Scientist: The target is the PNPLA domain of Caenorhabditis elegans patatin-like phospholipase domain-containing protein ZK370.4.

Target sequence: LVLGGGGARGAAHVGVLRALREEGIPVDIVGGTSIGSLIGGLYAETPDDVVVETRAASWFNGMSSLWRKLLDLTYAHSAMFTGAQFNFSIKDLFEERLIEDLWISYFCISTDISTSEMRVHRSGPLWAYCRASMSLAGYLPPLCDPQDGHLLLDGGYVNNVPADVMR

Starting minibinder: MKVWRRLSEEDRRRIIDLASRMIFSRSREEFERLNDEYAAYAYRAFNALPLSEEEKAGKDEVIAFLEDNAFQLSYLDSPEIKRRNFRMVLEGL

Predicted structure:
């Protein structure tokens, strides 16, 4: 299963997970880019579409509160609407979970700024790589890769739907 | 991030020092307190400069860039890796 990026796609991704459960189709590997990396990570951690929907909704509701505060500040700072609170929200969602420890095999995609090449993350802190995969230029800053310090941006610049990585 | 170079050397050093202290903080509470101090100082330093509209956006990018990376680095276990990765982050300015 591969979940792509895109602003409104979170709800669609939950719908896909629900349909797979209803049809009895097992998911052995999940991969994602941008928002798909977040939803995919939730599913890989707890492969239950109802739990994923609940956790995603709770996260989006919390971000609504932070978003309102940022709008008051971001008129003069239009490129940056996230501060420590966005990072804490993702960190609080996934805590200390490692990609390699998830119930379902998982990967997510980011772009290495220096090389403009794809990075596939199959191990390491889940929260950090999801945050990096969601780093849209102009909205969120690049995040360094914990492994080697290379700066990462959203994976959509190189592979918005990483089906080829599944193979 | 060209606007970073608009700051005085003293202001750049102070901002880097605050970010470094955030990285090596020992609790979420200490991190948040240092983050508030970092943001207050950084915004004050940049707002003292006559910035164009493009530079104002660049200011926000610099502040968020260091803040978000300090957050991520604060969760690494190895002081050596924290320092190595922070150097890489600073080179991205």
């Amino acid at each position: 299963l591969v979940l792509g990026g895109g602003g409104a796609r979170g709800a669609a991704h939950v719908g896909v997970l629900r349909a797979l459960r209803e049809e009895g189709i097992p998911v052995d590997i999940v991969g994602g880019t941008s928002i798909g990396s977040l939803i995919g990570g939730l599913y890989a951690e707890t492969p239950d579409d109802v739990v994923v929907e609940t956790r995603a909704a709770s996260w989006f509701n919390g971000m609504s509160s932070l978003w309102r505060k940022l709008l008051d500040l971001t008129y003069a700072h239009s490129a940056m609407f996230t501060g420590a609170q966005f990072n804490f929200s993702i960190k609080d969602l996934f805590e200390e979970r490692l990609i390699e420890d998830l119930w379902i095999s998982y990967f997510c995609i980011s772009t290495d700024i220096s090389t403009s090449e794809m990075r596939v993350h199959r191990s390491g802190p889940l929260w950090a790589y999801c945050r990096a995969s969601m780093s849209l230029a102009g909205y969120l800053p690049p995040l360094c890769d914990p492994q080697d310090g290379h700066l990462l941006l959203d994976g959509g610049y190189v592979n918005n739907v990483p089906a080829d990585v599944m193979r | 991030m060209k606007v970073w170079r608009r700051l005085s050397e003293e202001d750049r050093r102070r901002i880097i020092d605050l970010a470094s202290r955030m990285i090596f903080s020992r609790s979420r509470e200490e991190f948040e307190r240092l983050n508030d101090e970092y943001a207050a100082y950084a915004y004050r330093a940049f707002n003292a400069l006559p910035l164009s509209e493009e530079e104002k956006a660049g200011k926000d990018e610099v502040i968020a860039f260091l803040e978000d990376n300090a957050f991520q680095l604060s969760y690494l276990d190895s002081p050596e890796i924290k320092r190595r990765n922070f150097r890489m982050v600073l080179e991205g300015l």

All structures and effects of sequence changes here are computed predictions, not measurements.

What do the binder substitutions D60V, Q72V and Y75Q do?

Colleague: D60 grazes target H77 and S78. Q72 touches target W127, L143 and P146 and hydrogen-bonds to C144's backbone, while Y75 lies against target K91 and W127. The variant ranks worse than the start and is dropped. V60 has no stable partner, V72 keeps only W127 and L143, and Q75 touches W127 and hydrogen-bonds to K91. Reduced packing may be responsible.

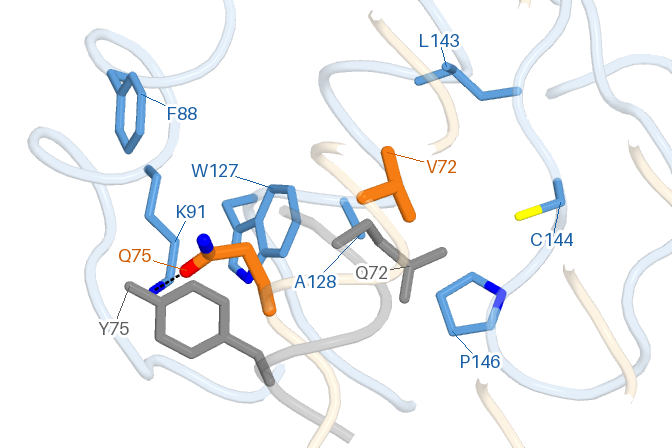
Q72V and Y75Q near target K91, W127 and L143, with old side chains gray, new ones orange and target residues blue. The close-ups each come from a single predicted structure, whose polar contacts are dashed; only those that persist from model to model count as bonds in the text.

Scientist: What about D68N, N85H and G92Y?

Colleague: D68 meets target N87 and P141 and forms a salt bridge with R131. N85 hydrogen-bonds to the target backbone at P146 and G149, and G92 skims target L151. Predicted binding is slightly stronger, making this the best design so far. N68 trades the salt bridge for a hydrogen bond, H85 rests against target P146, D148 and G149, and Y92 covers target I113 and L151. Either new ring could help by burying more surface.

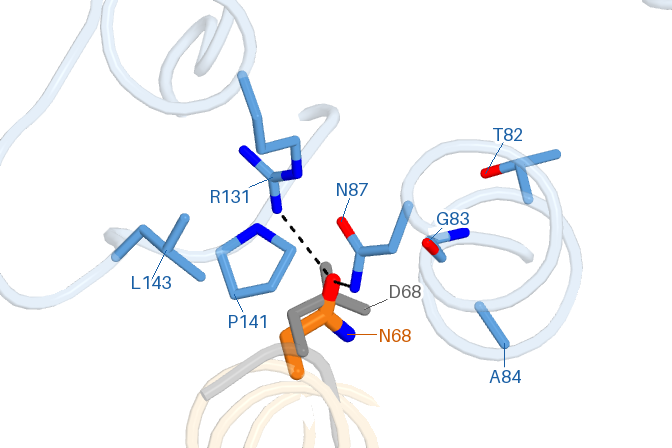
D68N beside target N87, R131 and P141.

Scientist: And reverting one position, with H85N?

Colleague: H85, in helix 5, sits against the target loop from P146 to G149. Predicted affinity falls, so histidine stays. Asparagine hydrogen-bonds to that loop but packs only against G149, suggesting that the ring's broader contact matters.

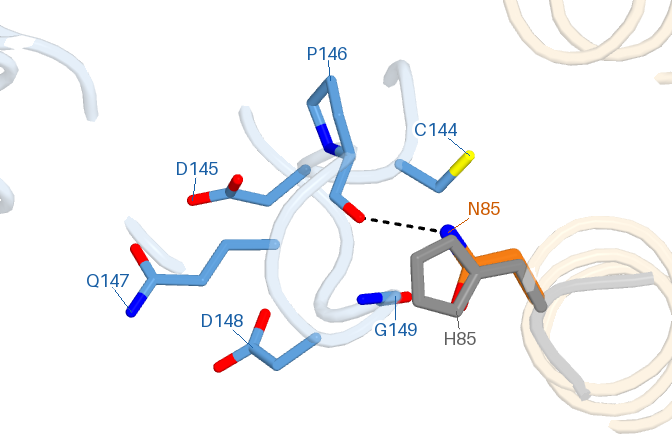
H85N beside target P146, D148 and G149.

Scientist: How do E61Y and Q72V fare in helix 4?

Colleague: E61 currently has no stable partner, while Q72 meets target W127, L143, C144 and P146. This variant is predicted to bind better, and both substitutions are kept. Y61 lies against target L140 and P141, and V72 retains W127 and L143. An aromatic ring plausibly suits that nonpolar loop, though neither substitution is tested alone.

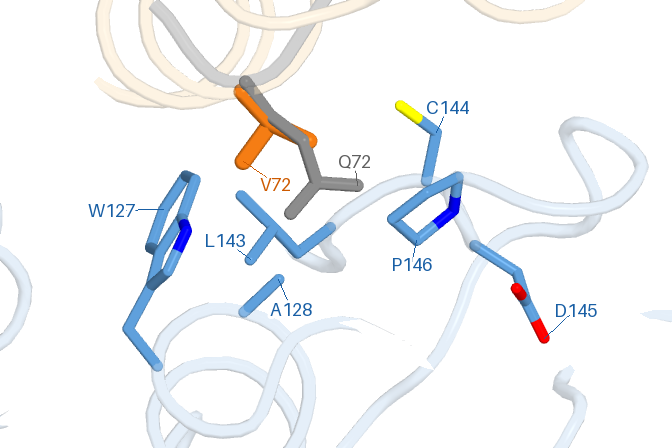
Q72V near target W127, L143 and P146.

Scientist: What happens with M88Q and V89I?

Colleague: In helix 5, M88 touches target G149 and H150, and V89 touches target C144. The pair scores below the best design so far and is discarded. Q88 instead hydrogen-bonds to target D148's backbone, while I89 still meets C144. Lost methionine packing or crowding by isoleucine could explain it.

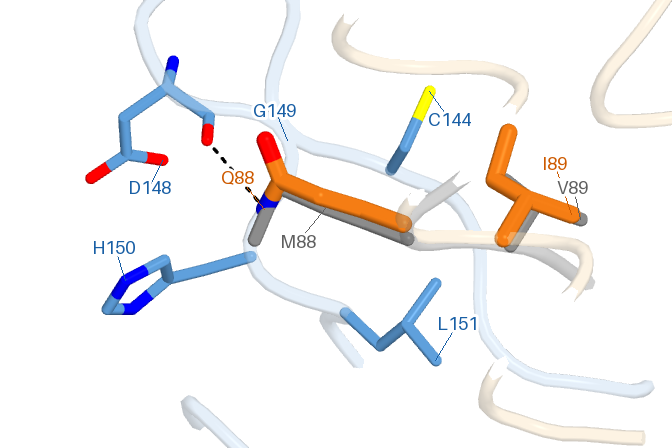
M88Q and V89I near target C144, D148 and H150.

Scientist: And N68D, R84V and H85L?

Colleague: N68 hydrogen-bonds to target N87, R84 has no lasting contact, and H85 holds the target's P146 loop. The ranking is about level, so none is kept. D68 regains the salt bridge to target R131, V84 stays unengaged, and L85 touches only P146. A gain and a loss may cancel.

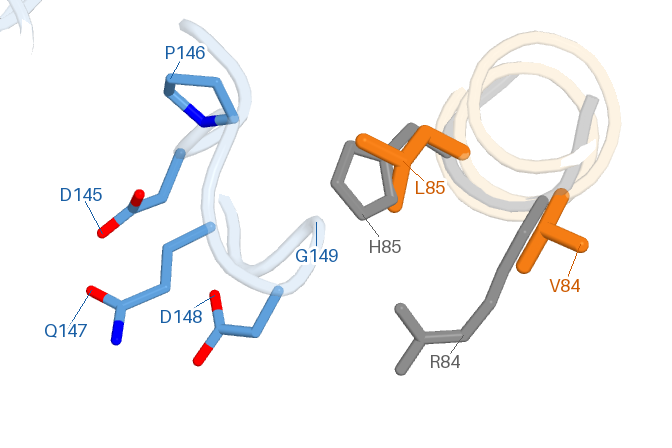
H85L and R84V near target P146, Q147 and D148.

Scientist: What comes of A64S with V72F?

Colleague: A64 rests on target P141, and V72 on target W127 and L143. Predicted binding is weaker, and both are rejected. S64 only brushes target M80 and P141, while F72 adds target A128 and R131. Despite those additions, the ring may be too bulky, or serine may pack poorly.

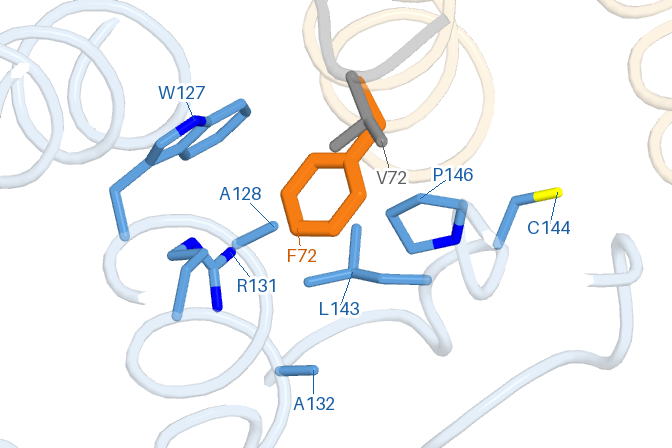
V72F among target W127, A128, R131 and L143.

Scientist: How about A39I and R87E?

Colleague: Neither A39, in helix 3, nor R87, in helix 5, consistently reaches the target. Predicted affinity hardly moves, and neither substitution stays. I39 just grazes target S78 and E87 finds no partner, so both seem peripheral.

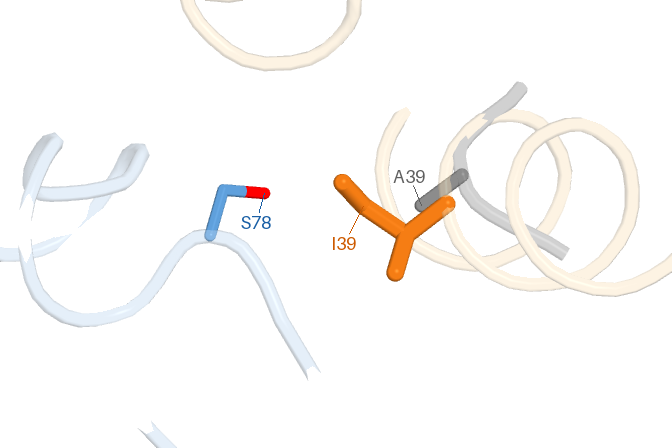
A39I near target S78.

Scientist: What if Y61E and H85N restore the starting residues?

Colleague: Y61 covers target L140 and P141, and H85 meets target P146, D148 and G149. The variant ranks far worse and is dropped. E61 disengages, and N85 packs less despite hydrogen-bonding to the target backbone at D145, P146 and G149. H85N alone costs less in an earlier background, which suggests the tyrosine matters too.

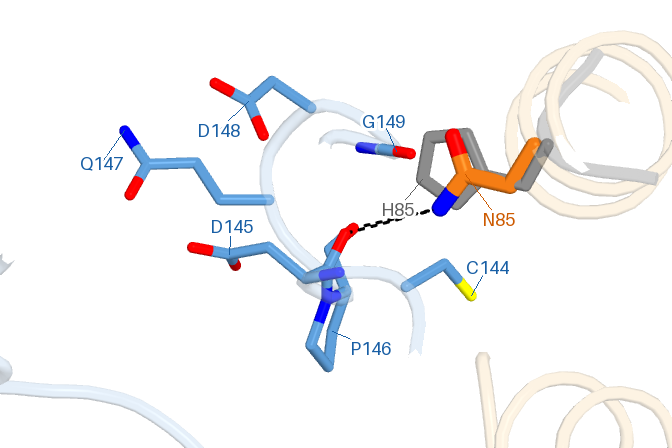
H85N beside target D145, P146 and G149.

Scientist: And A64S, S78D and M88Q together?

Colleague: A64 touches target P141, the binder's loop residue S78 has no regular partner, and M88 meets target G149 and H150. Predicted binding is about the same, so nothing carries forward. S64 keeps P141, D78 stays free, and Q88 keeps G149 while bonding to target D148's backbone. Serine seems tolerable, casting suspicion on V72F in the earlier pair.

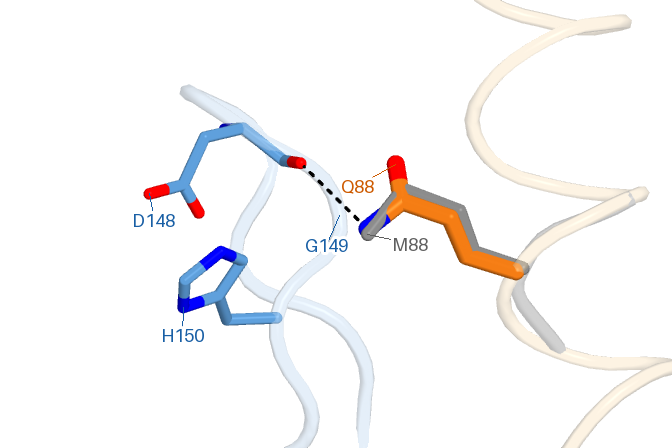
M88Q beside target D148, G149 and H150.

Scientist: What does S52T do?

Colleague: S52 sits in a binder loop without a stable target contact. The variant scores about level and is set aside. Threonine also stays unengaged, probably explaining the indifference.

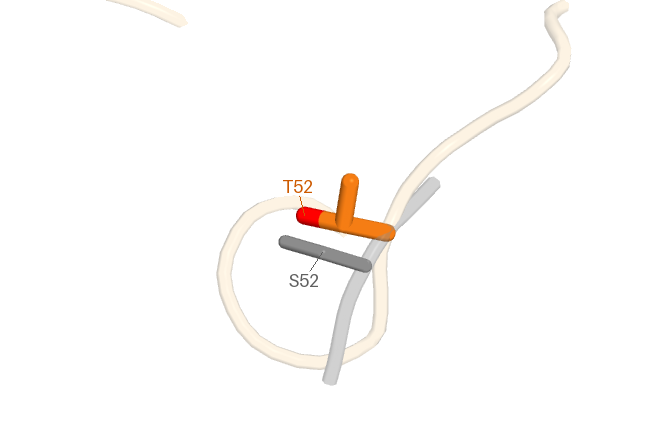
S52T, with no target residue close enough to draw.

Scientist: How do A39I, Y41F and M88Q compare?

Colleague: Of the old residues, only M88 reliably meets the target, at G149 and H150. Predicted affinity is essentially unchanged, and none is adopted. I39 now reaches target M80, F41 stays out of contact, and Q88 again meets target D148 and G149. Touching M80 apparently adds little here.

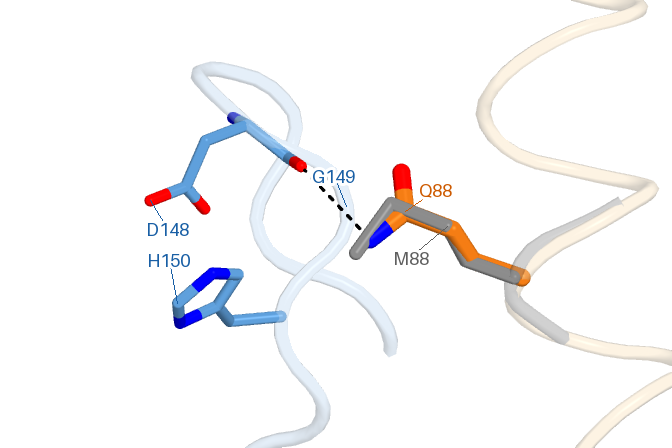
M88Q near target D148, G149 and H150.

Scientist: What about F71M and H85K?

Colleague: F71, in helix 4, nestles against target N87, F88, K91 and W127, while H85 holds the target's P146 loop. The variant is predicted to bind far worse and is rejected. Its placement is too uncertain to assign contacts. Replacing rigid rings with flexible chains may remove anchors, but their separate effects are unknown.

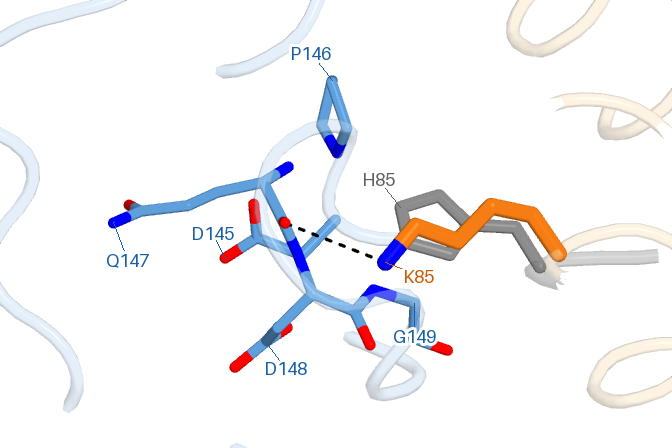
H85K with target P146, D148 and G149.

Scientist: And K2E?

Colleague: K2, in helix 1, makes no persistent target contact. The ranking barely changes, so lysine stays. Glutamate finds no partner either, so the charge reversal is probably too remote to matter.

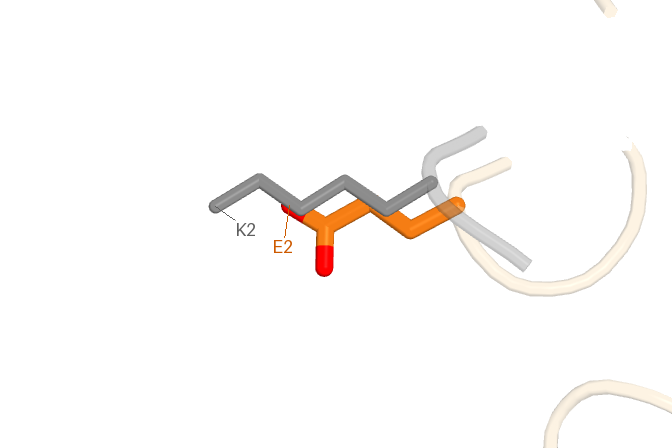
K2E, with no target residue near enough to show.

Scientist: What does M88Q do alone?

Colleague: M88 lies against target G149 and H150. Predicted binding holds roughly steady, and methionine remains. Q88 exchanges H150 for a hydrogen bond to target D148's backbone, seemingly an even trade. That points to V89I as the likely liability in their earlier pairing.

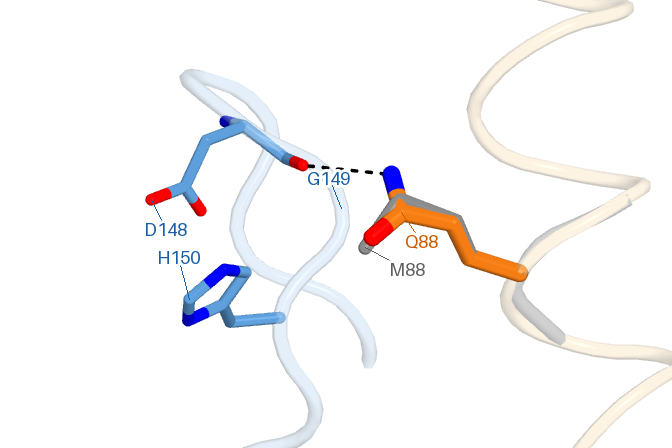
M88Q with target D148, G149 and H150.

Scientist: How does A64L fare?

Colleague: A64 offers target P141 just a methyl group from helix 4. Predicted affinity rises, and this becomes the best design so far. Leucine keeps P141 and also reaches target L70, probably filling nonpolar space that alanine and serine leave open.

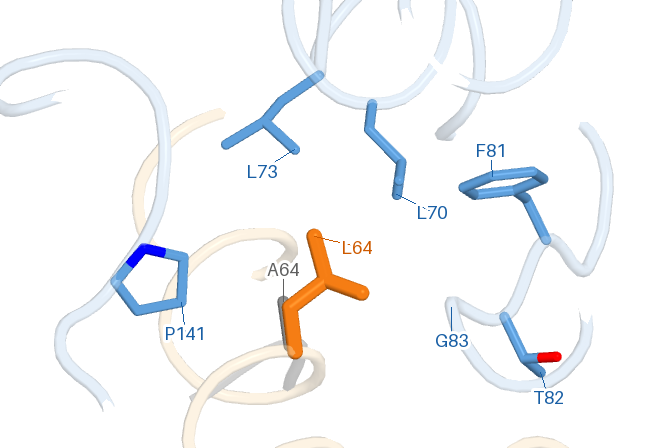
A64L near target L70 and P141.

Scientist: What happens with N69I and F71H?

Colleague: N69 hydrogen-bonds to the target backbone at P142 and C144 and touches L143. F71 meets target N87, F88, K91 and W127. The pair scores far below the best design so far and is dropped. No reliable bound arrangement emerges. Isoleucine's side chain cannot hydrogen-bond, and histidine is more polar than phenylalanine, so either could be responsible.

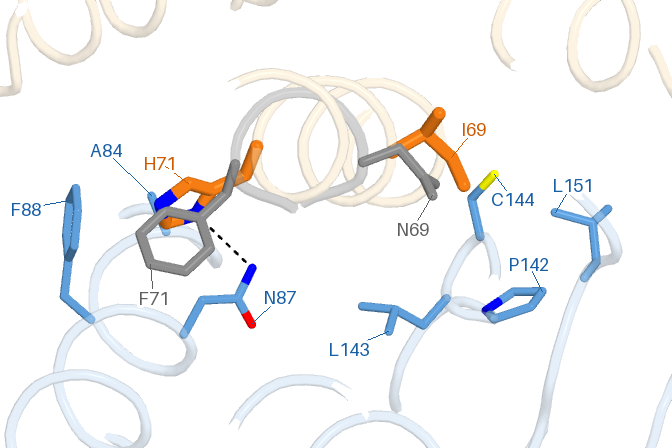
F71H and N69I with target N87, F88, P142 and C144.

Scientist: And N35Y, Y61K and N68W?

Colleague: N35, in helix 3, skims target T82 and A84. Y61 covers target L140 and P141, and N68 bonds to target N87. Predicted binding is far weaker, so none stays. Y35 meets target M80, F81 and A84, K61 shifts to target L73, and W68 spreads across target L70, G83, N87, R131, L140 and P141. Meanwhile, binder L64 loses target P141, and binder L73 loses target C144. Tryptophan may displace its neighbors, and losing Y61 may add to the cost.

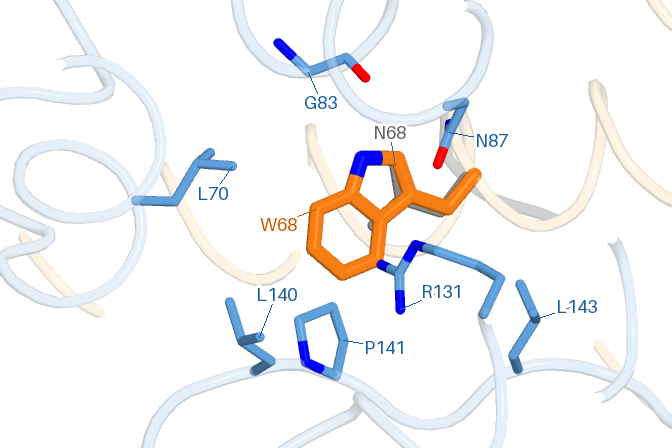
N68W among target L70, N87, R131 and P141.

Scientist: Which design is best overall?

Colleague: The one carrying E61Y, A64L, D68N, Q72V, N85H and G92Y. It ranks far better than the start, with a confidently predicted interface.

Final sequence: MKVWRRLSEEDRRRIIDLASRMIFSRSREEFERLNDEYAAYAYRAFNALPLSEEEKAGKDYVILFLENNAFVLSYLDSPEIKRRHFRMVLEYL

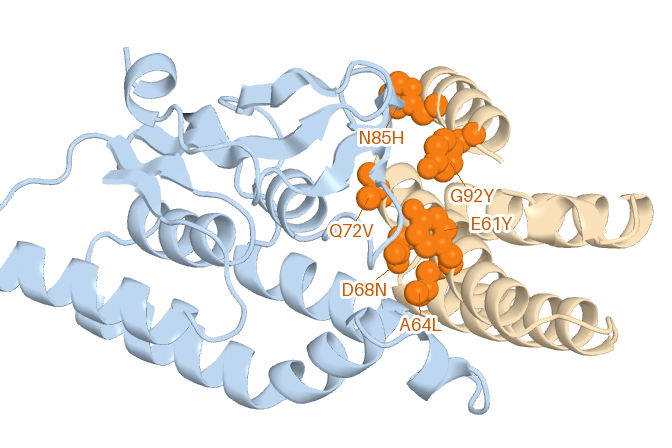
The final complex, with the target pale blue, the binder pale orange and side chains that differ from the start as orange spheres.

Scientist: What does this target want from a binder?

Colleague: The predictions favor nonpolar coverage of target L70, L140 and P141 by helix 4, using leucine at 64, probably tyrosine at 61, and the neighboring F65. In helix 5, they prefer histidine over asparagine at 85, combining packing with backbone hydrogen bonds along the target's P146 loop. L64 and H85 have the clearest support, from single substitutions.

Binder N69, bonding to the target backbone, and F71, against target F88 and W127, look like anchors, though both are changed only in combinations. Compact polar asparagine or aspartate suits 68 beside target N87. Binder V72 and Y75 also cover target W127, and Y92 covers target I113 and L151.

The predictions disfavor combinations that put charges at 61, remove the phenylalanine at 71, or add bulk at 68, 72 or 89. The substitutions tried at 2, 52 and 88 matter little. Extra contacts alone do not ensure stronger predicted binding: larger side chains seem to help where there is room to fill.